Researcher: The target is a Roadblock/LAMTOR2 domain-containing protein from unclassified Acidobacteriota.

Target sequence: MPDPAQVKVREVLDKLQKNVADIQAIMLLGPDGVLDHVGVDPSLNLEPLAVEYGTLLRIAGRASEDTGAGNLIEQIVVCEKSVMIARAVSAGHFLILVCTSQDQIGRARYELKQAAWEIQGKTGNSGTVA

Starting nanobody, numbered sequentially along the chain: QVQLVETGGGLVQTGGSLRLSCKASGRTIDNYEMGWFRQAPGKERDFVAKIDTLGVKKTYADSVKGRFTISRDNASNMVYLLMNNLKPEDTAVYYCAALELKPSSLEPRTDFDYWGQGTQVTVSS

This is the structural model for those sequences.
């Protein structure tokens, strides 16, 4: 039987892929690299991409901590042809979504927030489901 | 500070199985990467297995792949090592270890900070 944690992560990533248009990649990134991914555009090389995004997140996270801003929650990089959105899941773990349309930023941010809570075992905010 | 106590060691025949348990206390292990290491007499401590905070990514030493399984139960603050098809060369003291991850920790680490006292595993031929 597949590990329940792995099954839950895959289900969450699949839901993200269905709910956000124009996906180039969705991944769960941890200290040891990509834990899982879906929707990766065939023209992309996932491993180098994950290394570069991990570097950005480490720099942003350190800056936030060192300046007293607290823990990094979300990082958004808006480029001419793509948008990368990263959402913290737990210590050292981020959900990362890359899409081609800036119009999707609001939807993607919402879906990533929900996905991060689902992976942690949360259901949005406290008390919403008995 | 997190404290770790291993149990489940013992004497077993070649080809046998054991399940090691690690009880964590003082802190919940939700933000800790957990691992198992082993040390035979006169040798350096060797990496055996580690498991990420979410229980998704598991990493094994080549010598134990396919035979050992690491798992964690954050709700009970427990970590396990299921050891199947044991060999005499698996004989060692096995240590549970923990590494607290910072929110921005995105680099692989093998420099674990917290250690248990160890449990002896002896595999006879």
């Amino acid at each position: 039987m597949p590990d329940p944690a792995q099954v839950k992560v895959r289900e969450v990533l699949d839901k993200l892929q269905k709910n956000v248009a124009d996906i180039q990649a969705i991944m769960l990134l941890g200290p040891d690299g990509v834990l899982d991914h879906v929707g990766v555009d065939p023209s992309l090389n996932l491993e180098p991409l994950a290394v570069e995004y991990g570097t950005l997140l480490r720099i942003a996270g350190r800056a936030s901590e060192d300046t007293g801003a607290g823990n990094l929650i979300e990082q958004i990089v808006v480029c001419e042809k793509s948008v990368m959105i990263a959402r913290a899941v737990s210590a050292g773990h981020f959900l990362i979504l890359v899409c081609t349309s800036q119009d999707q930023i609001g939807r993607a941010r919402y879906e990533l927030k929900q996905a991060a809570w689902e992976i942690q075992g949360k259901t949005g905010n406290s008390g919403t489901v008995a | 500070q997190v404290q770790l106590v291993e149990t489940g060691g013992g004497l077993v025949q070649t080809g046998g199985s054991l399940r090691l348990s690690c009880k964590a206390s003082g802190r919940t292990i939700d933000n800790y990467e957990m691992g198992w290491f082993r040390q035979a007499p006169g040798k350096e401590r060797d990496f055996v297995a580690k498991i990420d905070t979410l229980g998704v990514k598991k990493t094994y030493a080549d010598s134990v792949k396919g035979r050992f399984t690491i798992s964690r139960d954050n709700a009970s603050n427990m970590v396990y090592l299921l050891m199947n098809n044991l060999k005499p060369e698996d004989t060692a003291v096995y240590y549970c270890a923990a590494l607290e991850l910072k929110p921005s920790s995105l680099e692989p680490r093998t420099d674990f900070d917290y250690w248990g006292q160890g449990t002896q595993v002896t595999v006879s031929s």

Modeller: All structures and binding effects here are computed, not measured.

Researcher: The first step is L54V, in the binder's CDR2. What happens?

Modeller: Predicted affinity is far lower. L54 rests against the target's L28, H93 and I119, whereas the valine variant has no reliable placement. Valine is hydrophobic too, but may be too short to reach that patch. The leucine stays.

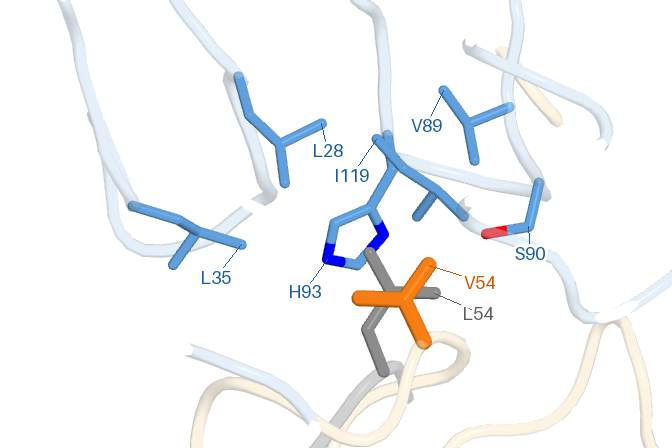
L54V near target L28, H93 and I119, with the old side chain gray, the new one orange and target residues blue. The close-ups each come from a single predicted structure, whose polar contacts are dashed; the discussion ignores those that don't recur across predictions.

Researcher: What about L106S, in CDR3?

Modeller: It is predicted to diminish binding greatly. L106 nestles among target L29, G54, L57, R58, G92 and F94. With serine, no convincing complex emerges, probably because a small polar group leaves this largely nonpolar site unfilled. The edit is dropped.

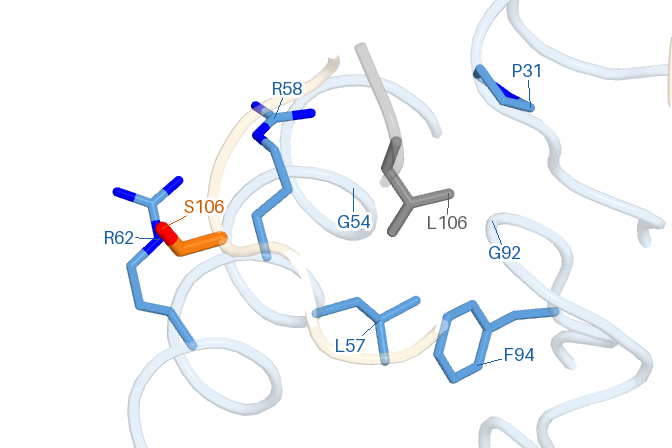
L106S, with the variant laid onto the earlier pose, near target G54, L57, R58 and F94.

Researcher: And P108L, in the same loop?

Modeller: That variant is less likely to bind, by the model, so proline stays. P108 only grazes target P31 and D32, yet the binding mode becomes uncertain with leucine. Such light contacts explain little, though proline's rigid ring may help shape the loop.

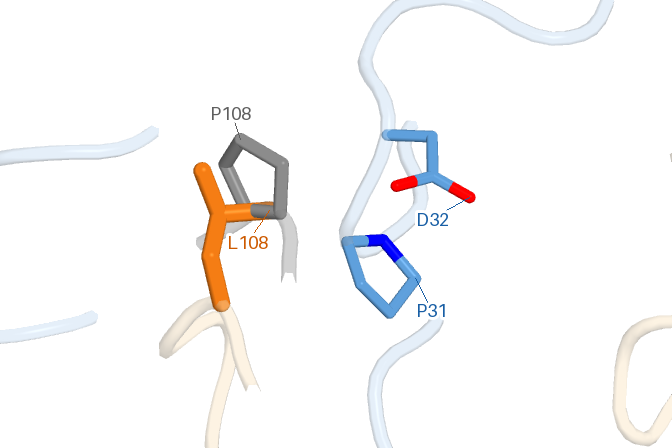
P108L beside target P31 and D32.

Researcher: How does E107R, also in CDR3, fare?

Modeller: The predicted effect is strongly negative. E107 forms a salt bridge with target R58, and the arginine variant cannot be placed with confidence. Turning an attractive pair into neighbouring positive charges is a plausible cause. Glutamate is retained.

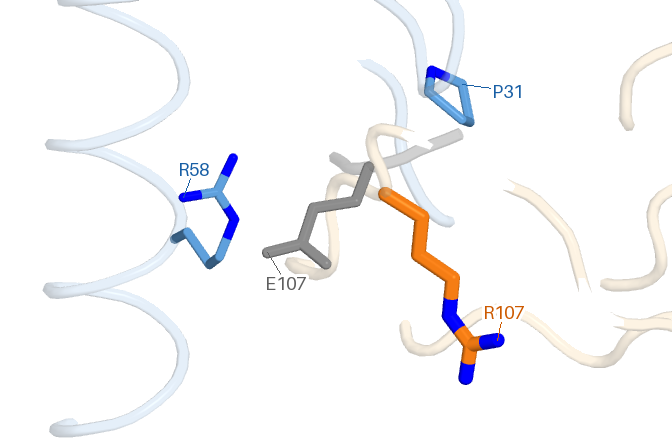
E107R with target P31 and R58.

Researcher: What does D52L do in CDR2?

Modeller: The variant is predicted to bind much more weakly and is set aside. D52 lies against target H93 and hydrogen-bonds to it. Leucine's side chain cannot make that bond, which may be why no dependable arrangement appears.

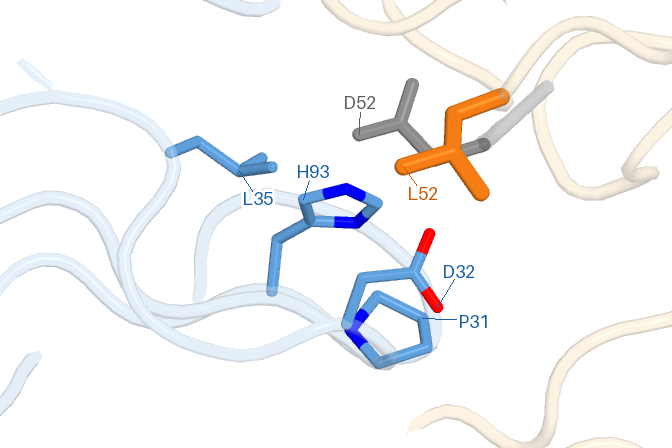
D52L near target P31, D32, L35 and H93.

Researcher: And T110E, in CDR3?

Modeller: Predicted affinity is about the same. Neither threonine nor glutamate touches the target consistently, so the new charge seems to have no partner. The starting sequence remains the best design so far.

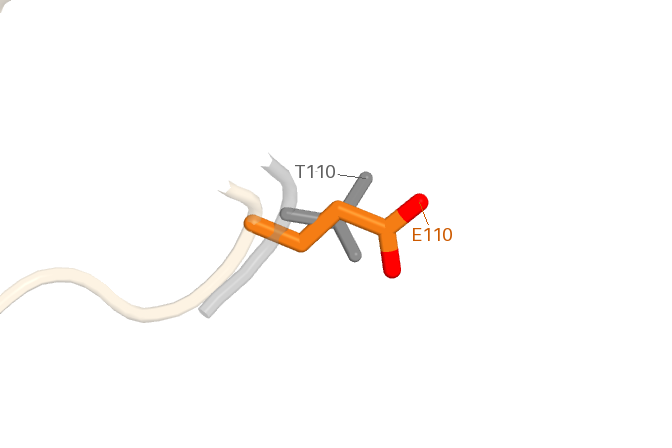
T110E, with no target residue close enough to be drawn.

Researcher: The next step is K57Y, in CDR2. What is the result?

Modeller: It is predicted to boost binding. Lysine leans on target L35, while tyrosine reaches Q6 and L28 as well. Its broad ring probably covers the leucines better than a flexible, charged chain does.

Nearby, binder T53 gains a hydrogen bond to the backbone of target A91, binder L54 meets target S90, and binder V56 trades target L35 for Q6. Binder L106 loses its packing against target R58. The K57Y variant becomes the best design so far.

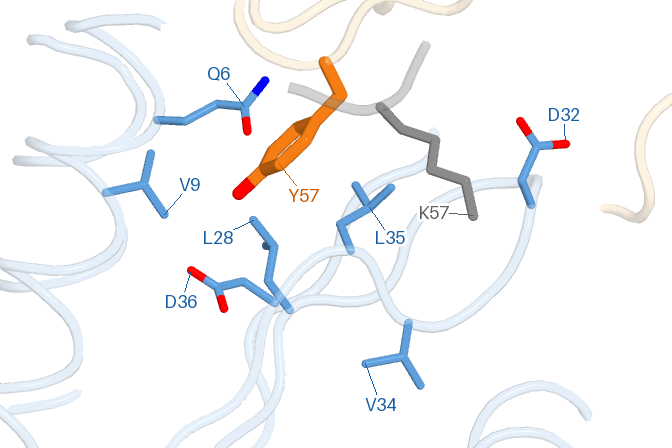
K57Y among target Q6, V9, L28 and L35.

Researcher: With that carried forward, what about V56Q next door?

Modeller: By the model, the variant is far less likely to bind. V56 touches target A5, Q6 and V9, and its backbone hydrogen-bonds to Q6. Glutamine keeps only A5 of these, instead contacting target I119 and bonding to its backbone, while binder Y57 picks up target V9. The new bond apparently cannot replace valine's compact fit against the helix. Valine stays.

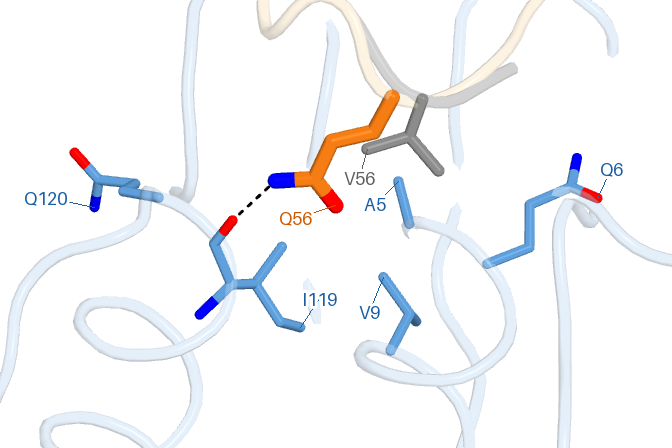
V56Q near target A5, Q6, V9 and I119.

Researcher: What comes of P103Q, in CDR3?

Modeller: This variant is predicted to bind more tightly. Proline contacts only target N71. Glutamine keeps that, adds target A88 and F94, and hydrogen-bonds to the backbone of S90 and H93. Its own backbone also bonds with that of target G92. Unlike proline, glutamine has hydrogen-bond donors in both side chain and backbone, which likely suits this stretch of target main chain.

Binder L106 regains its packing with target R58, although binder L101 loses target P31, and binder S104 loses target N71 and L72. The best design so far now carries K57Y and P103Q.

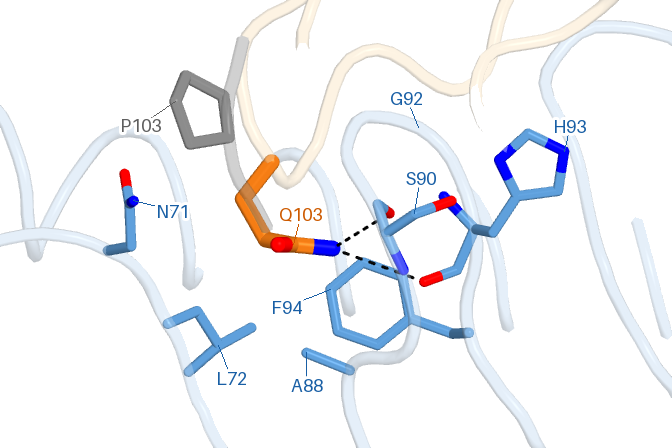
P103Q with target N71, A88, S90, G92, H93 and F94.

Researcher: How does L106I, in CDR3, compare with that design?

Modeller: Its predicted affinity is much lower. Isoleucine still meets target L29, G54, L57 and F94, and adds G92, but loses G30 and R58, including the hydrogen bond from the binder's backbone to R58. Binder K102 loses its salt bridge to target E65, and binder Q103 its links to target A88 and S90.

Taken with the serine result, this suggests the site needs leucine's shape as well as its hydrophobicity, since isoleucine branches closer to the backbone. Leucine is kept.

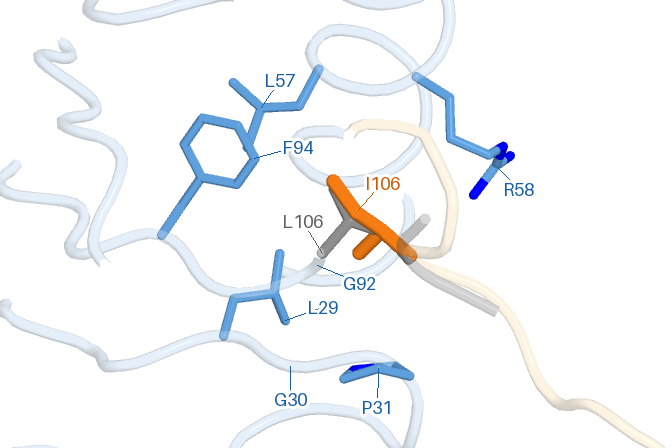
L106I among target L29, G30, L57, R58 and F94.

Researcher: And S105Y, just before it in the loop?

Modeller: The predicted effect is negative. Serine only brushes target P31 and G92. Tyrosine lies along target R58, G61 and R62 and hydrogen-bonds to E65, and gains elsewhere include a salt bridge from binder R109 to target D32.

However, binder Q103 loses its contact with target A88 and its bonds to the backbone of S90 and G92. The bulky ring may win its contacts by displacing more useful ones. The edit is not kept.

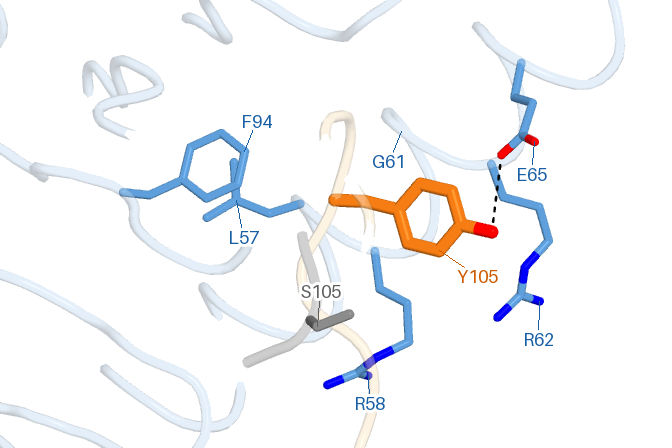
S105Y, with the old binder laid onto the new pose, near target R58, G61, R62 and E65.

Researcher: What happens with L101S, in CDR3?

Modeller: It is predicted to diminish binding. Both residues touch target A91, but the binder sits differently with serine. Binder K102 loses its bonds to target E65 and G92, and binder L54 leaves target S90. New contacts from binder Q103 to target L72 and from binder S104 to target R62 seem not to compensate. Leucine, whose bulk may brace the loop, stays.

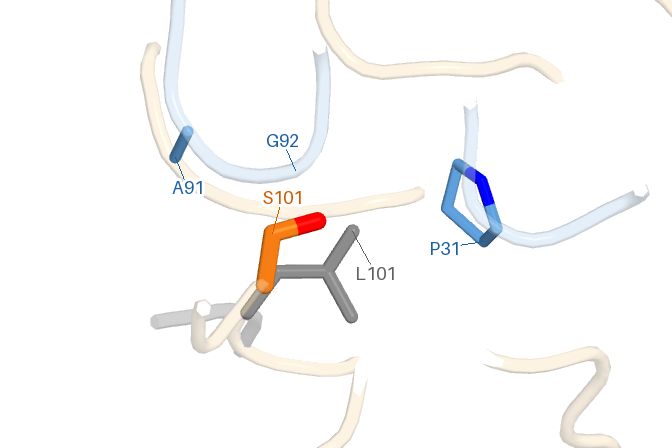
L101S beside target P31, A91 and G92.

Researcher: What about its neighbour, with K102Y?

Modeller: Predicted affinity is lower, so the edit is dropped. K102 makes a salt bridge with target E65 and a main-chain hydrogen bond with target G92. Tyrosine merely skims those residues and A91, probably because a neutral ring cannot replace the charge pairing. Binder T53, L54 and Q103 also lose contacts, though binder L106 gains target G92.

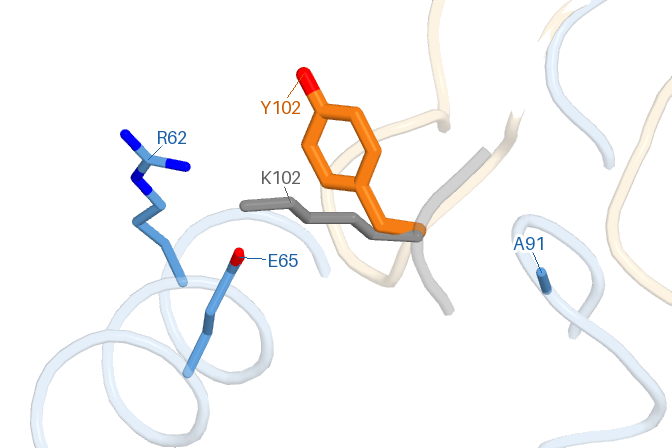
K102Y near target R62, E65 and A91.

Researcher: How does D30S, in CDR1, turn out?

Modeller: The variant is predicted to bind more weakly. Neither residue has a lasting contact with the target, so the contacts do not explain this result. Aspartate remains.

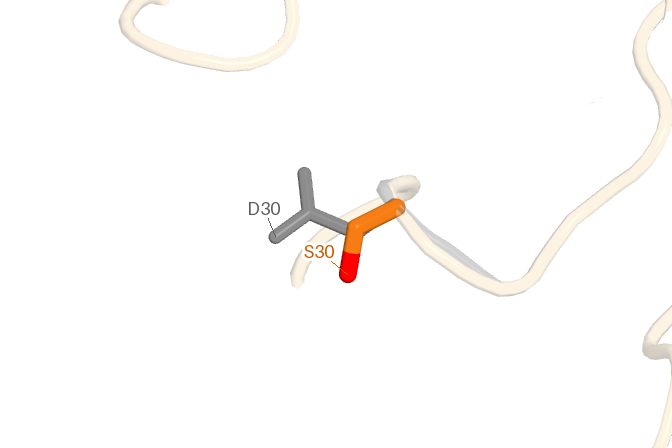
D30S, with no target residue near enough to be shown.

Researcher: And K102T, in CDR3?

Modeller: It is less likely to bind, by the model, and is not kept. Threonine preserves the main-chain bond with target G92, but offers E65 a hydrogen bond in place of the salt bridge. Binder L54 and Q103 again lose contacts, while binder L106 gains target G92. Both neutral replacements suggest that lysine's charge and reach matter here.

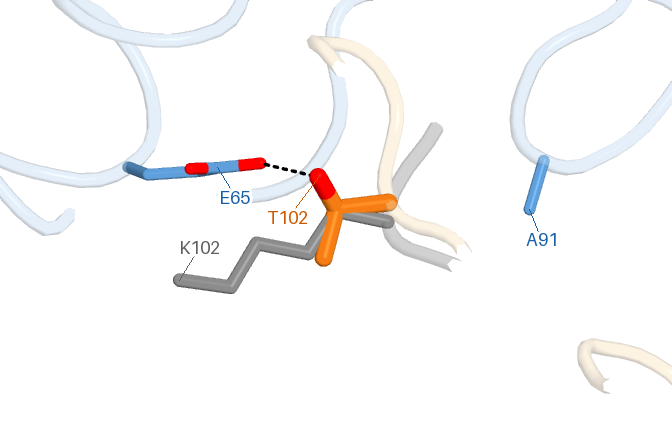
K102T with target E65 and A91.

Researcher: Which design is best overall?

Modeller: The one carrying K57Y and P103Q. Its predicted affinity is far higher than that of the start, with moderate confidence in the modelled interface.

Final sequence: QVQLVETGGGLVQTGGSLRLSCKASGRTIDNYEMGWFRQAPGKERDFVAKIDTLGVYKTYADSVKGRFTISRDNASNMVYLLMNNLKPEDTAVYYCAALELKQSSLEPRTDFDYWGQGTQVTVSS

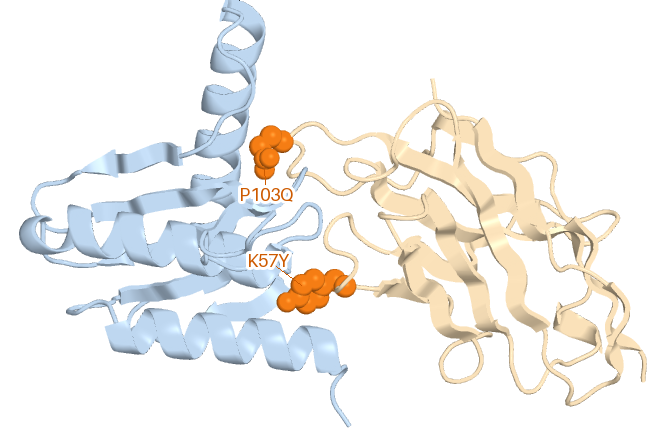
The whole final complex, with the target pale blue, the binder pale orange and the side chains from K57Y and P103Q as orange spheres.

Researcher: So what does this target want from a binder?

Modeller: The predictions favor an interface carried by CDR2 and CDR3. In CDR2, that means aspartate at 52 to bond with target H93, leucine at 54 to reach target I119, a compact valine at 56 against the target's first helix, and tyrosine at 57 over target L28 and L35.

In CDR3, they favor leucine at 101 beside target A91, lysine at 102 to pair with target E65, and glutamine at 103 to bond with the target backbone around S90 to H93. Leucine at 106 fits among target L29, L57 and F94, and glutamate at 107 sits beside target R58. Binder P108 and D30 are worth keeping despite little or no contact.

The predictions argue against shortening those leucines, changing the branching at 106, removing the polar group at 52 or the charge at 102, and placing a positive charge at 107. They also disfavor larger residues that gain contacts at the expense of existing ones, as glutamine does at 56 and tyrosine at 105.